# Fitting a minibinder to a sigma-70 factor

How do you cover a greasy patch that is ringed with charge? That is the problem posed by this site on a sigma-70 family RNA polymerase sigma factor from a Deltaproteobacteria bacterium, where hydrophobic side chains share a helical surface with arginine, lysine and aspartate. Every structure and outcome here is a computer prediction, with nothing measured in the lab.

The target: MRRERIVLDKTLRSLRKGRRDPAFREALEELHATCYRYLLQQLLPRLDQEAQVVVGEFFLDFLRRKRYLEIPREEEAARRWFFKEVAHFVLDRLRICAS

The 83-residue starting binder: SIAEEALDRIKEIIDENPDDPDKIVEKLKDLIDEIEEEEFDDEEFQEILALIVKHLLEVAGKKGMRFIRRVLRRRARRLLRRA

This is the structural model for those sequences.
């Protein structure tokens, strides 16, 4: 728990610095793994194929819109921003399906 | 409890807008903003987000699942073409 938070904080800090940061690619892979775990364990439990689709689409949008530049500087705010953005993305997908 | 209040609010938002998914999602996002301002720890915040998503997923039902599965089939077809 505490170690996972420390890793996430370093990950978000590296991503906020942008593509020029030498740790950017590794941080992106780590955040992808974190996002997939969150989706599978909490947001979309037992929906492995669906979680794989959602994580893929989330990170395509994340890179395309350069969302990593929007990560707050303060660590707690950055973590809350990330989980909120994942939840928003899922809600937006479900909205499309319900209409 | 705060979790019970959030659940009641989620159900209310869905029940008040039975045929308006755009409004449901808008109000659920507003609820997330309200919850973000509360003194929840990270784990509590993540669990409340999951509760919100869970209830919308239940309302979306089979339509939500068909959309996700359809996207998966589209990705599989792309990979086969590249092979």

Binder helices 2 and 3 lie against the target's hydrophobic F83, A87, L91 and L94, while acidic binder residues meet target R79, K84 and R95. Each step makes replacements in the template, the best design so far. Residues belong to the binder unless labelled as the target's.

## Step 1: R75L

R75, in helix 4, grazes target V53. With leucine here, the design ranks lower. L75 rests against target E57, an acid that probably suits arginine better than a hydrocarbon.

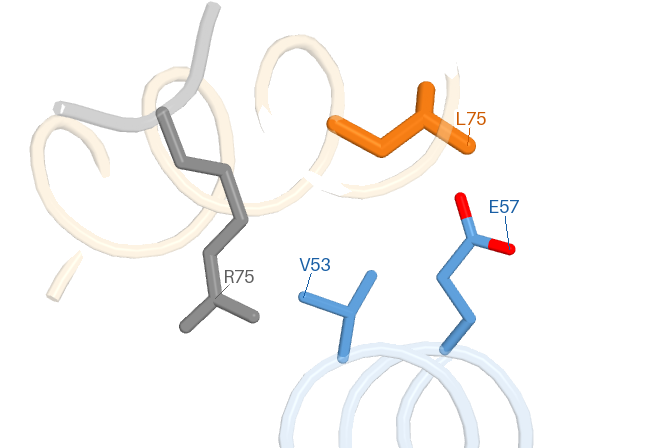
R75L near target V53 and E57, with the old binder laid onto the new pose (old side chain gray, new orange, target blue). Dashes in these pictures mark polar contacts in a single prediction; a bond that most other predictions lack is treated as absent in the text.

## Step 2: D42E and F67Y

In helix 3, D42 forms a salt bridge with target R79, close to the like charge of target E76. Loop residue F67 lies against target R93 and C97. Enlarging both is predicted to weaken binding. The variant cannot be placed reliably, so the cause is unclear.

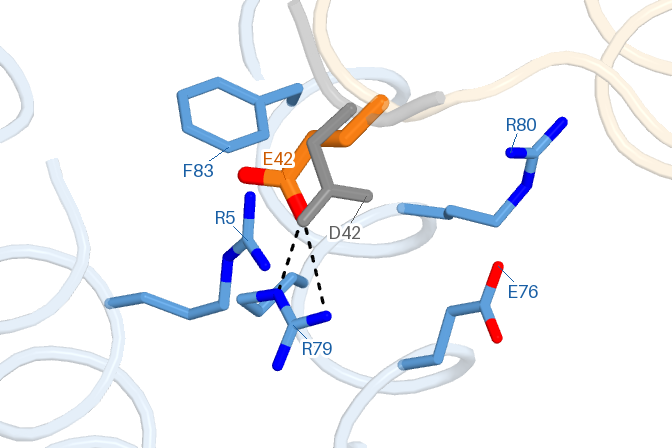
D42E with target R5, E76, R79, R80 and F83.

## Step 3: F45D, M65A and R75L

F45 in helix 3 leans on target R80, loop residue M65 touches target L47 and E50, and R75 skims target V53. Predicted affinity is far lower, and no trustworthy pose emerges. Removing two large hydrophobic side chains plausibly adds to the cost of R75L.

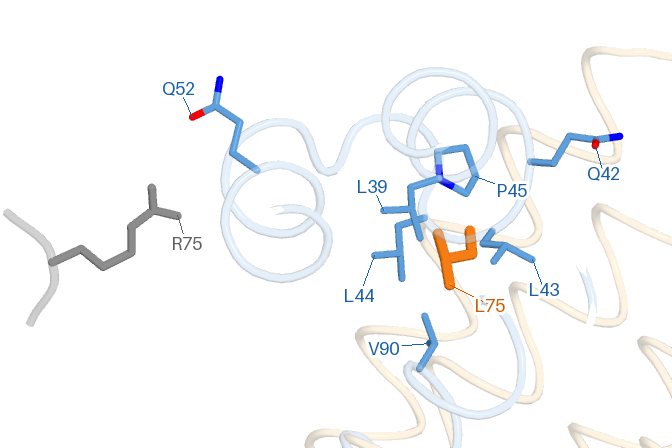
R75L, with the variant laid onto the earlier pose, near target residues including Q42, L43 and Q52.

## Step 4: E58R and F67P

E58, in helix 3, has no lasting target contact, whereas F67 meets target R93 and C97. The pair is predicted to strengthen binding greatly and enters the template.

Neither new residue holds onto the target, and Q46 loses a backbone hydrogen bond to target Y38, so contacts do not explain the gain. Proline may restrict the loop usefully, or the charge reversal may help.

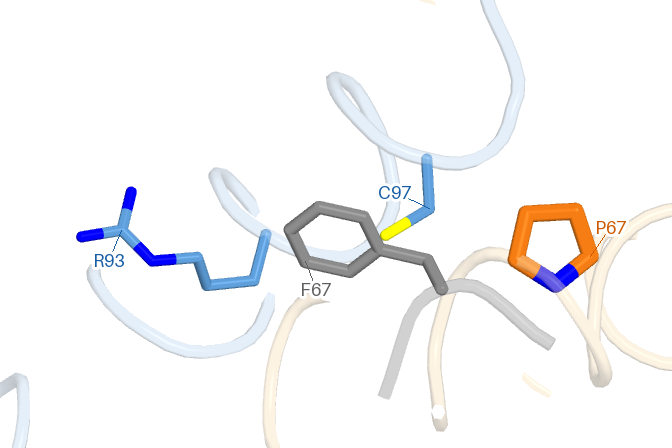
F67P beside target R93 and C97.

## Step 5: E38A and L49H

Loop residue E38 brushes target R80, and L49 in helix 3 sits on target F83 and A87. This variant ranks far lower, with no dependable pose. Polar histidine may fit the hydrophobic patch poorly, though the lost acid could also matter.

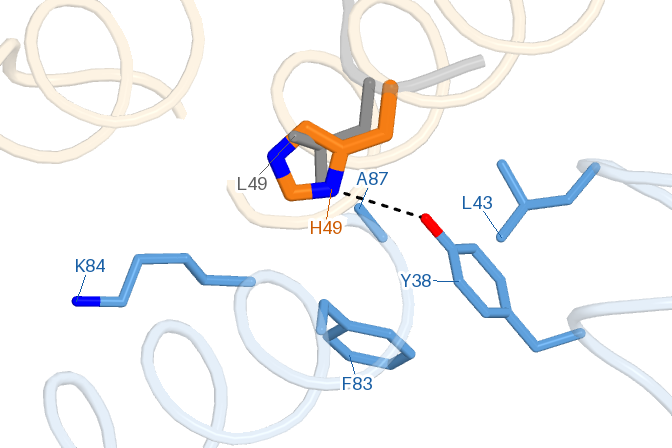
L49H among target Y38, L43, F83, K84 and A87.

## Step 6: A50V, L56I and L72F

Along helix 3, A50 touches target Q42 and L56 covers target L91 and L94. Loop residue L72 meets target E50 and V53. The replacements are predicted to destabilize the complex substantially.

V50 and I56 keep their partners, but F72 only grazes target R93. Although I32 reaches target H88, binder V53 leaves target L91 and the D33 salt bridge to target K84 breaks. Branching near the helix backbone, or the bulkier ring, may shift the binder.

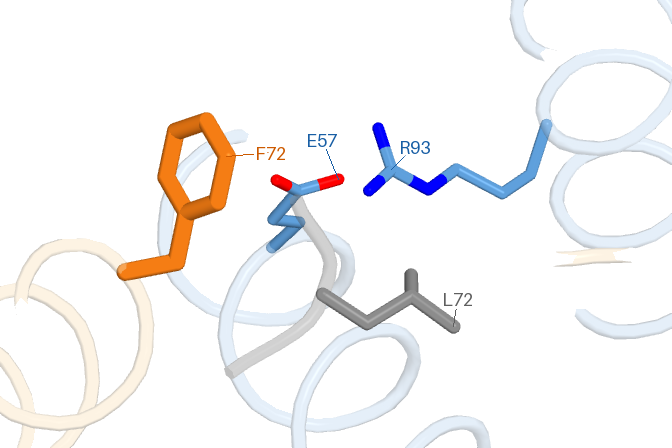
L72F near target E57 and R93, with the old binder laid onto the new pose.

## Step 7: P21Q, Q46S and R73Q

P21 in helix 2 lightly touches target R95 and A98, Q46 in helix 3 lies against target Y38 and F83, and R73 in helix 4 has no steady partner. Predicted affinity is much lower, and the pose is uncertain. Serine may be too short to fill glutamine's space, but its effect is not isolated.

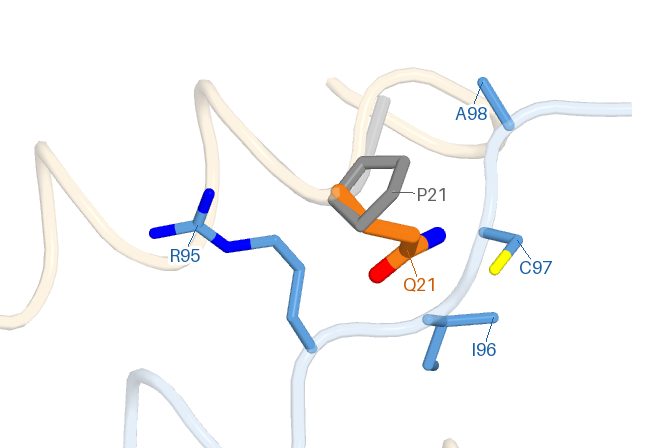
P21Q beside target R95, I96, C97 and A98.

## Step 8: F45H and L72F

F45 rests on target R80 and K84, and L72 on target E50 and V53. Together the replacements are predicted to weaken binding sharply.

H45 retains only target R80, while F72 meets target E50, V54 and R93. I32 gains target H88, but D33 and E36 both lose their salt bridges to target K84. Phenylalanine at 45 may help position that lysine, although L72F could share the blame.

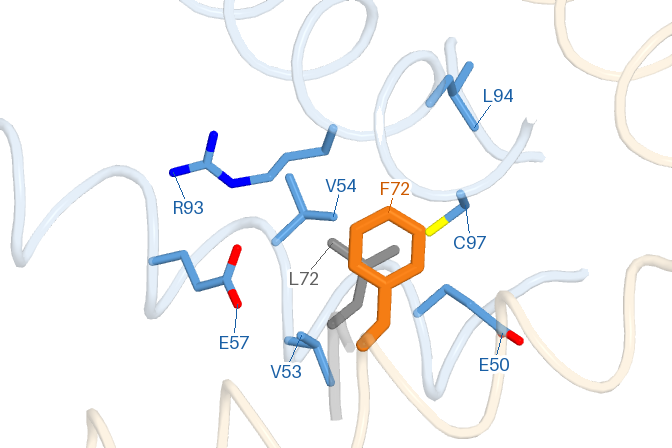
L72F among target residues including E50, V53, V54 and R93.

## Step 9: I32K and F45H

I32 in helix 2 and F45 both touch target K84, with F45 also covering target R80. The design ranks far below the template and has no reliable pose. A lysine beside target K84 could be repelled, compounding any cost of the histidine.

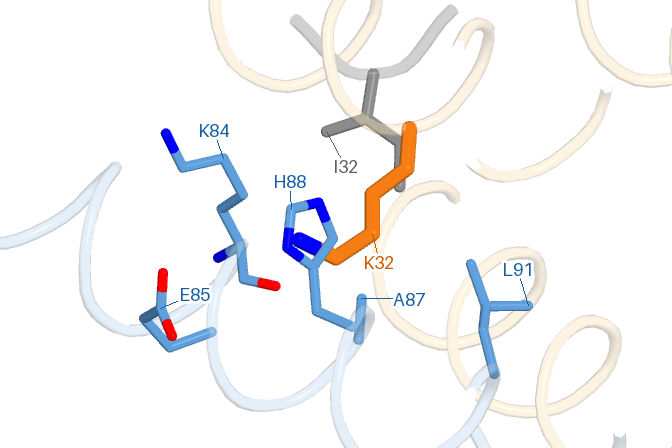
I32K, with the variant laid onto the earlier pose, near target K84, E85, A87, H88 and L91.

## Step 10: E38D

E38 makes only glancing contact with target R80, and aspartate keeps its charge on a shorter arm. Predicted affinity is lower. D38 has no steady partner, I32 gains target H88, and D33 trades its salt bridge with target K84 for a hydrogen bond to that histidine. Reach may matter in this loop.

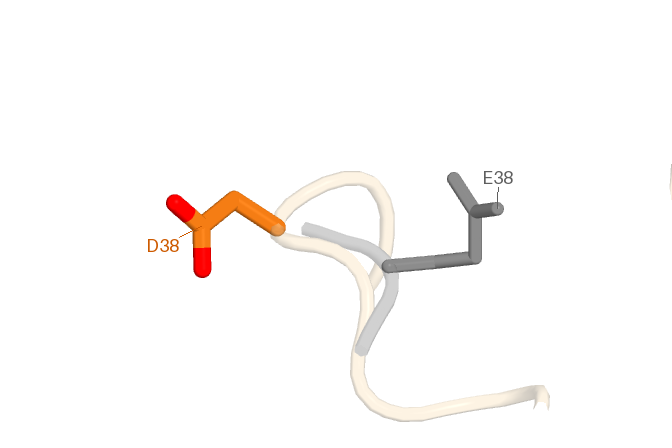
E38D, with no target residue near enough to draw.

## Step 11: L49V

L49 spans target F83 and A87, and valine offers a shorter hydrophobic side chain. This lone replacement is predicted to destabilize the complex severely.

V49 keeps target A87 but misses target F83. L28 and binder V53 leave target L91, and D33 switches from target K84 to target H88. New packing by I32 and E36 does not compensate. Leucine's length seems to seat the wider interface.

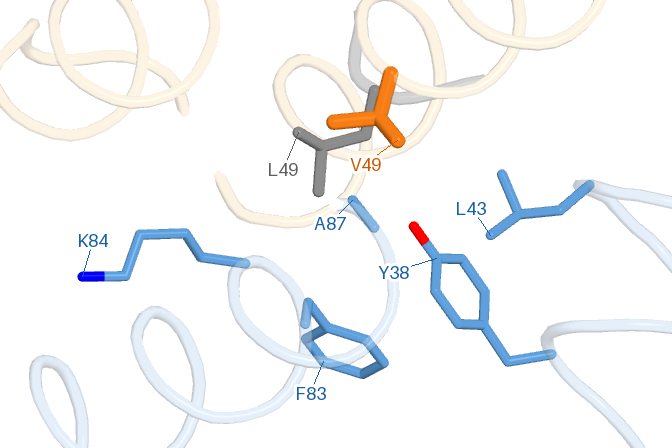
L49V with target Y38, L43, F83, K84 and A87.

## Step 12: L49S and A76I

L49 again starts on target F83 and A87, while A76 in helix 4 lacks a lasting contact. The pair ranks much lower.

S49 only skims target Y38, L43 and A87, and I76 finds no partner. Helix 2 contacts rearrange, with D33 again leaving target K84. Given the valine result, lost hydrophobic bulk at 49 is the likelier cause.

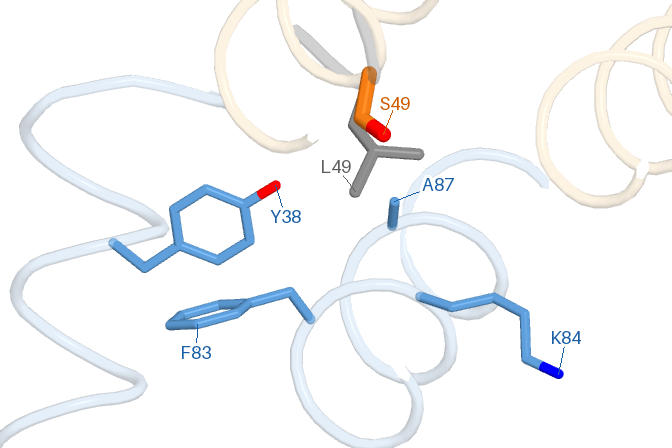
L49S with target Y38, F83, K84 and A87.

## Step 13: V25T and Q46S

V25 in helix 2 nestles against target L91 and R95, and Q46 against target Y38 and F83. Binding is predicted to weaken greatly, with no convincing pose. Threonine puts a hydroxyl where a methyl was and serine shortens the reach, so either could spoil the packing.

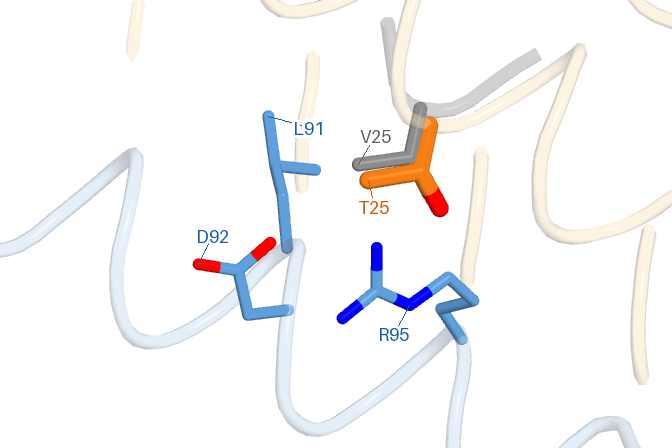
V25T beside target L91, D92 and R95.

## Step 14: E38Q

Glutamine preserves the length of E38, which brushes target R80, but removes its charge. The variant ranks lower. Q38 still brushes that arginine, and I68 gains contact with target R93. Taken with E38D, this suggests that both charge and length count.

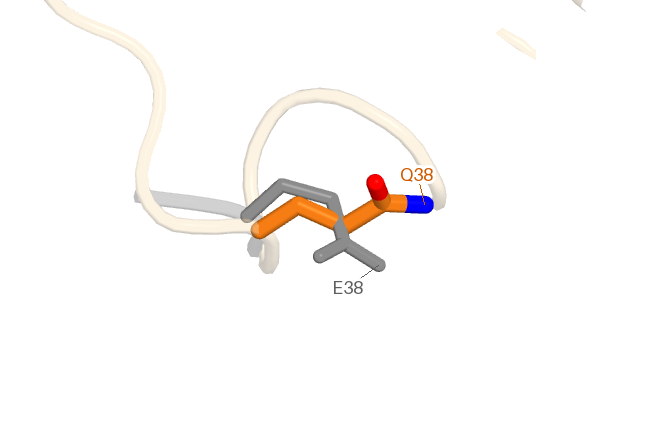
E38Q, with no target residue within drawing distance.

## Step 15: I48D, L57E and R75Y

In helix 3, L57 covers target L94, while I48 has no steady target contact. Neither does R75 in this template. Predicted affinity is far lower, and the binder's placement is unresolved. Burying glutamate against leucine would be costly, and aspartate might also unsettle the helix.

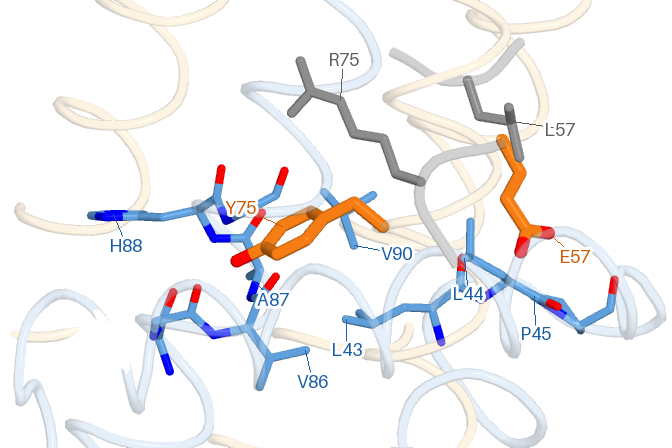
L57E and R75Y, with the variant laid onto the earlier pose, near target residues including L43, A87 and V90.

## Step 16: F40V

Loop residue F40 makes a backbone hydrogen bond to target R80. Valine here is predicted to stabilize the complex, and the variant becomes the template.

The hydrogen bond survives and I68 gains target R93, while L28 loses target L91 and Q46 loses target Y38. These exchanges offer no clear explanation, though a smaller side chain may let the loop settle better.

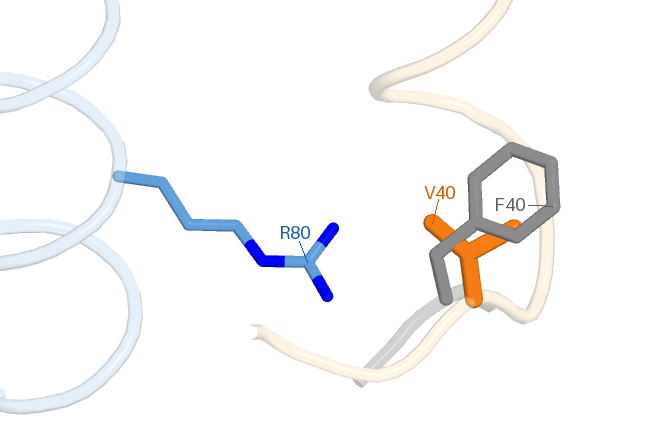
F40V beside target R80.

## Step 17: P21L and V40I

P21 now lies against target A98 and S99, and V40 holds the backbone bond to target R80. Predicted affinity is higher, so both replacements carry forward.

L21 rests on target R95. I40 keeps its bond to target R80, joined by backbone bonds from E36 and E38, and F45 gains target F83. D42 loses a salt bridge to target R80, and I68 leaves target R93. Either leucine's packing or a better-held arginine could account for the gain.

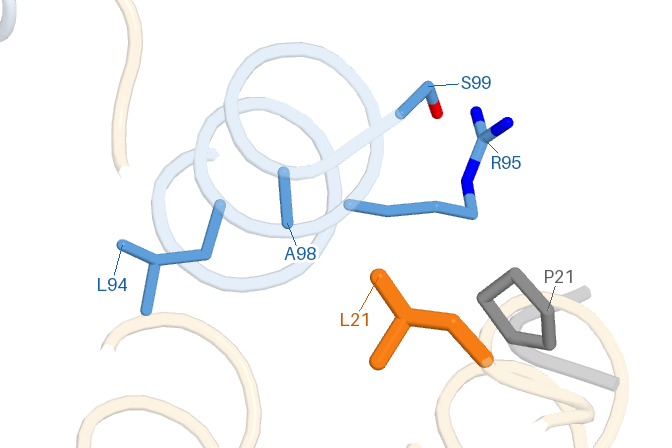
P21L with target L94, R95, A98 and S99.

## Step 18: K54D, G61M and K63R

All three sit in helix 3, where K54 and G61 have no steady target partner and K63 just reaches target A98. The design ranks higher and becomes the template.

D54 and M61 make no lasting contact, and R63 still only grazes target A98. Nearby, R66 gains a hydrogen bond to the backbone of target I96, while M65 leaves target E50. The benefit may be indirect, since methionine generally favors helices more than glycine does, but no replacement can be credited alone.

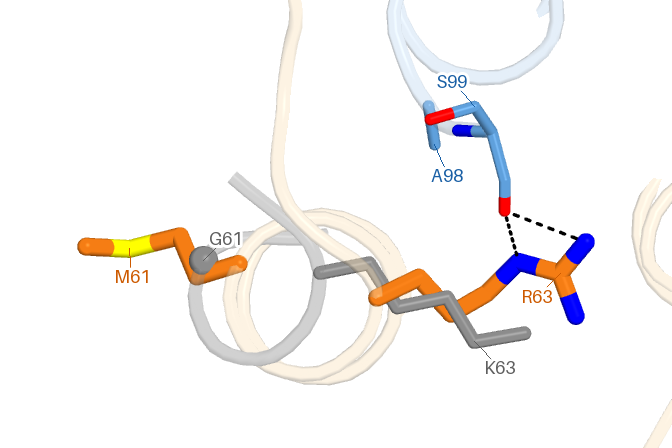
K63R and G61M with target A98 and S99.

## The resulting design

The design from step 18 is the overall best and ranks far higher than the start, with a confidently modelled interface. It carries P21L, F40I, K54D, E58R, G61M, K63R and F67P.

Its sequence: SIAEEALDRIKEIIDENPDDLDKIVEKLKDLIDEIEEEEIDDEEFQEILALIVDHLLRVAMKRGMRPIRRVLRRRARRLLRRA

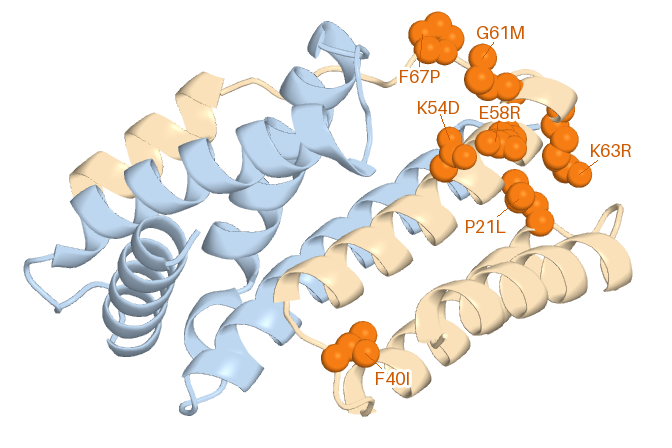
The final complex, with the target pale blue, the binder pale orange and side chains that differ from the start as orange spheres.

## What this target wants

The predictions favor a hydrophobic face on helix 3, with F45, L49, I52, V53, L56 and L57 covering the target's F83, A87, V90, L91 and L94. Leucine at 49 has the clearest support, since even valine ranks far lower. Designs with polar replacements at 25, 32, 45 or 57, serine at 46 or phenylalanine at 72 also fare poorly, though always alongside other changes.

Around that face, the predictions favor complementary charge: D22 with target R95, K29 with target D92, D33 and E36 with target K84, and D42 with target R79. Losing the D33 bridge recurs among lower-ranked designs. Target R80 is held through backbone hydrogen bonds, in a region that prefers glutamate at 38 and a branched aliphatic residue at 40.

At the edges, the favored designs carry leucine at 21 and proline at 67, each introduced with another replacement. Overall, the predictions favor adjusting loops and peripheral positions while avoiding smaller or more polar side chains at the hydrophobic center.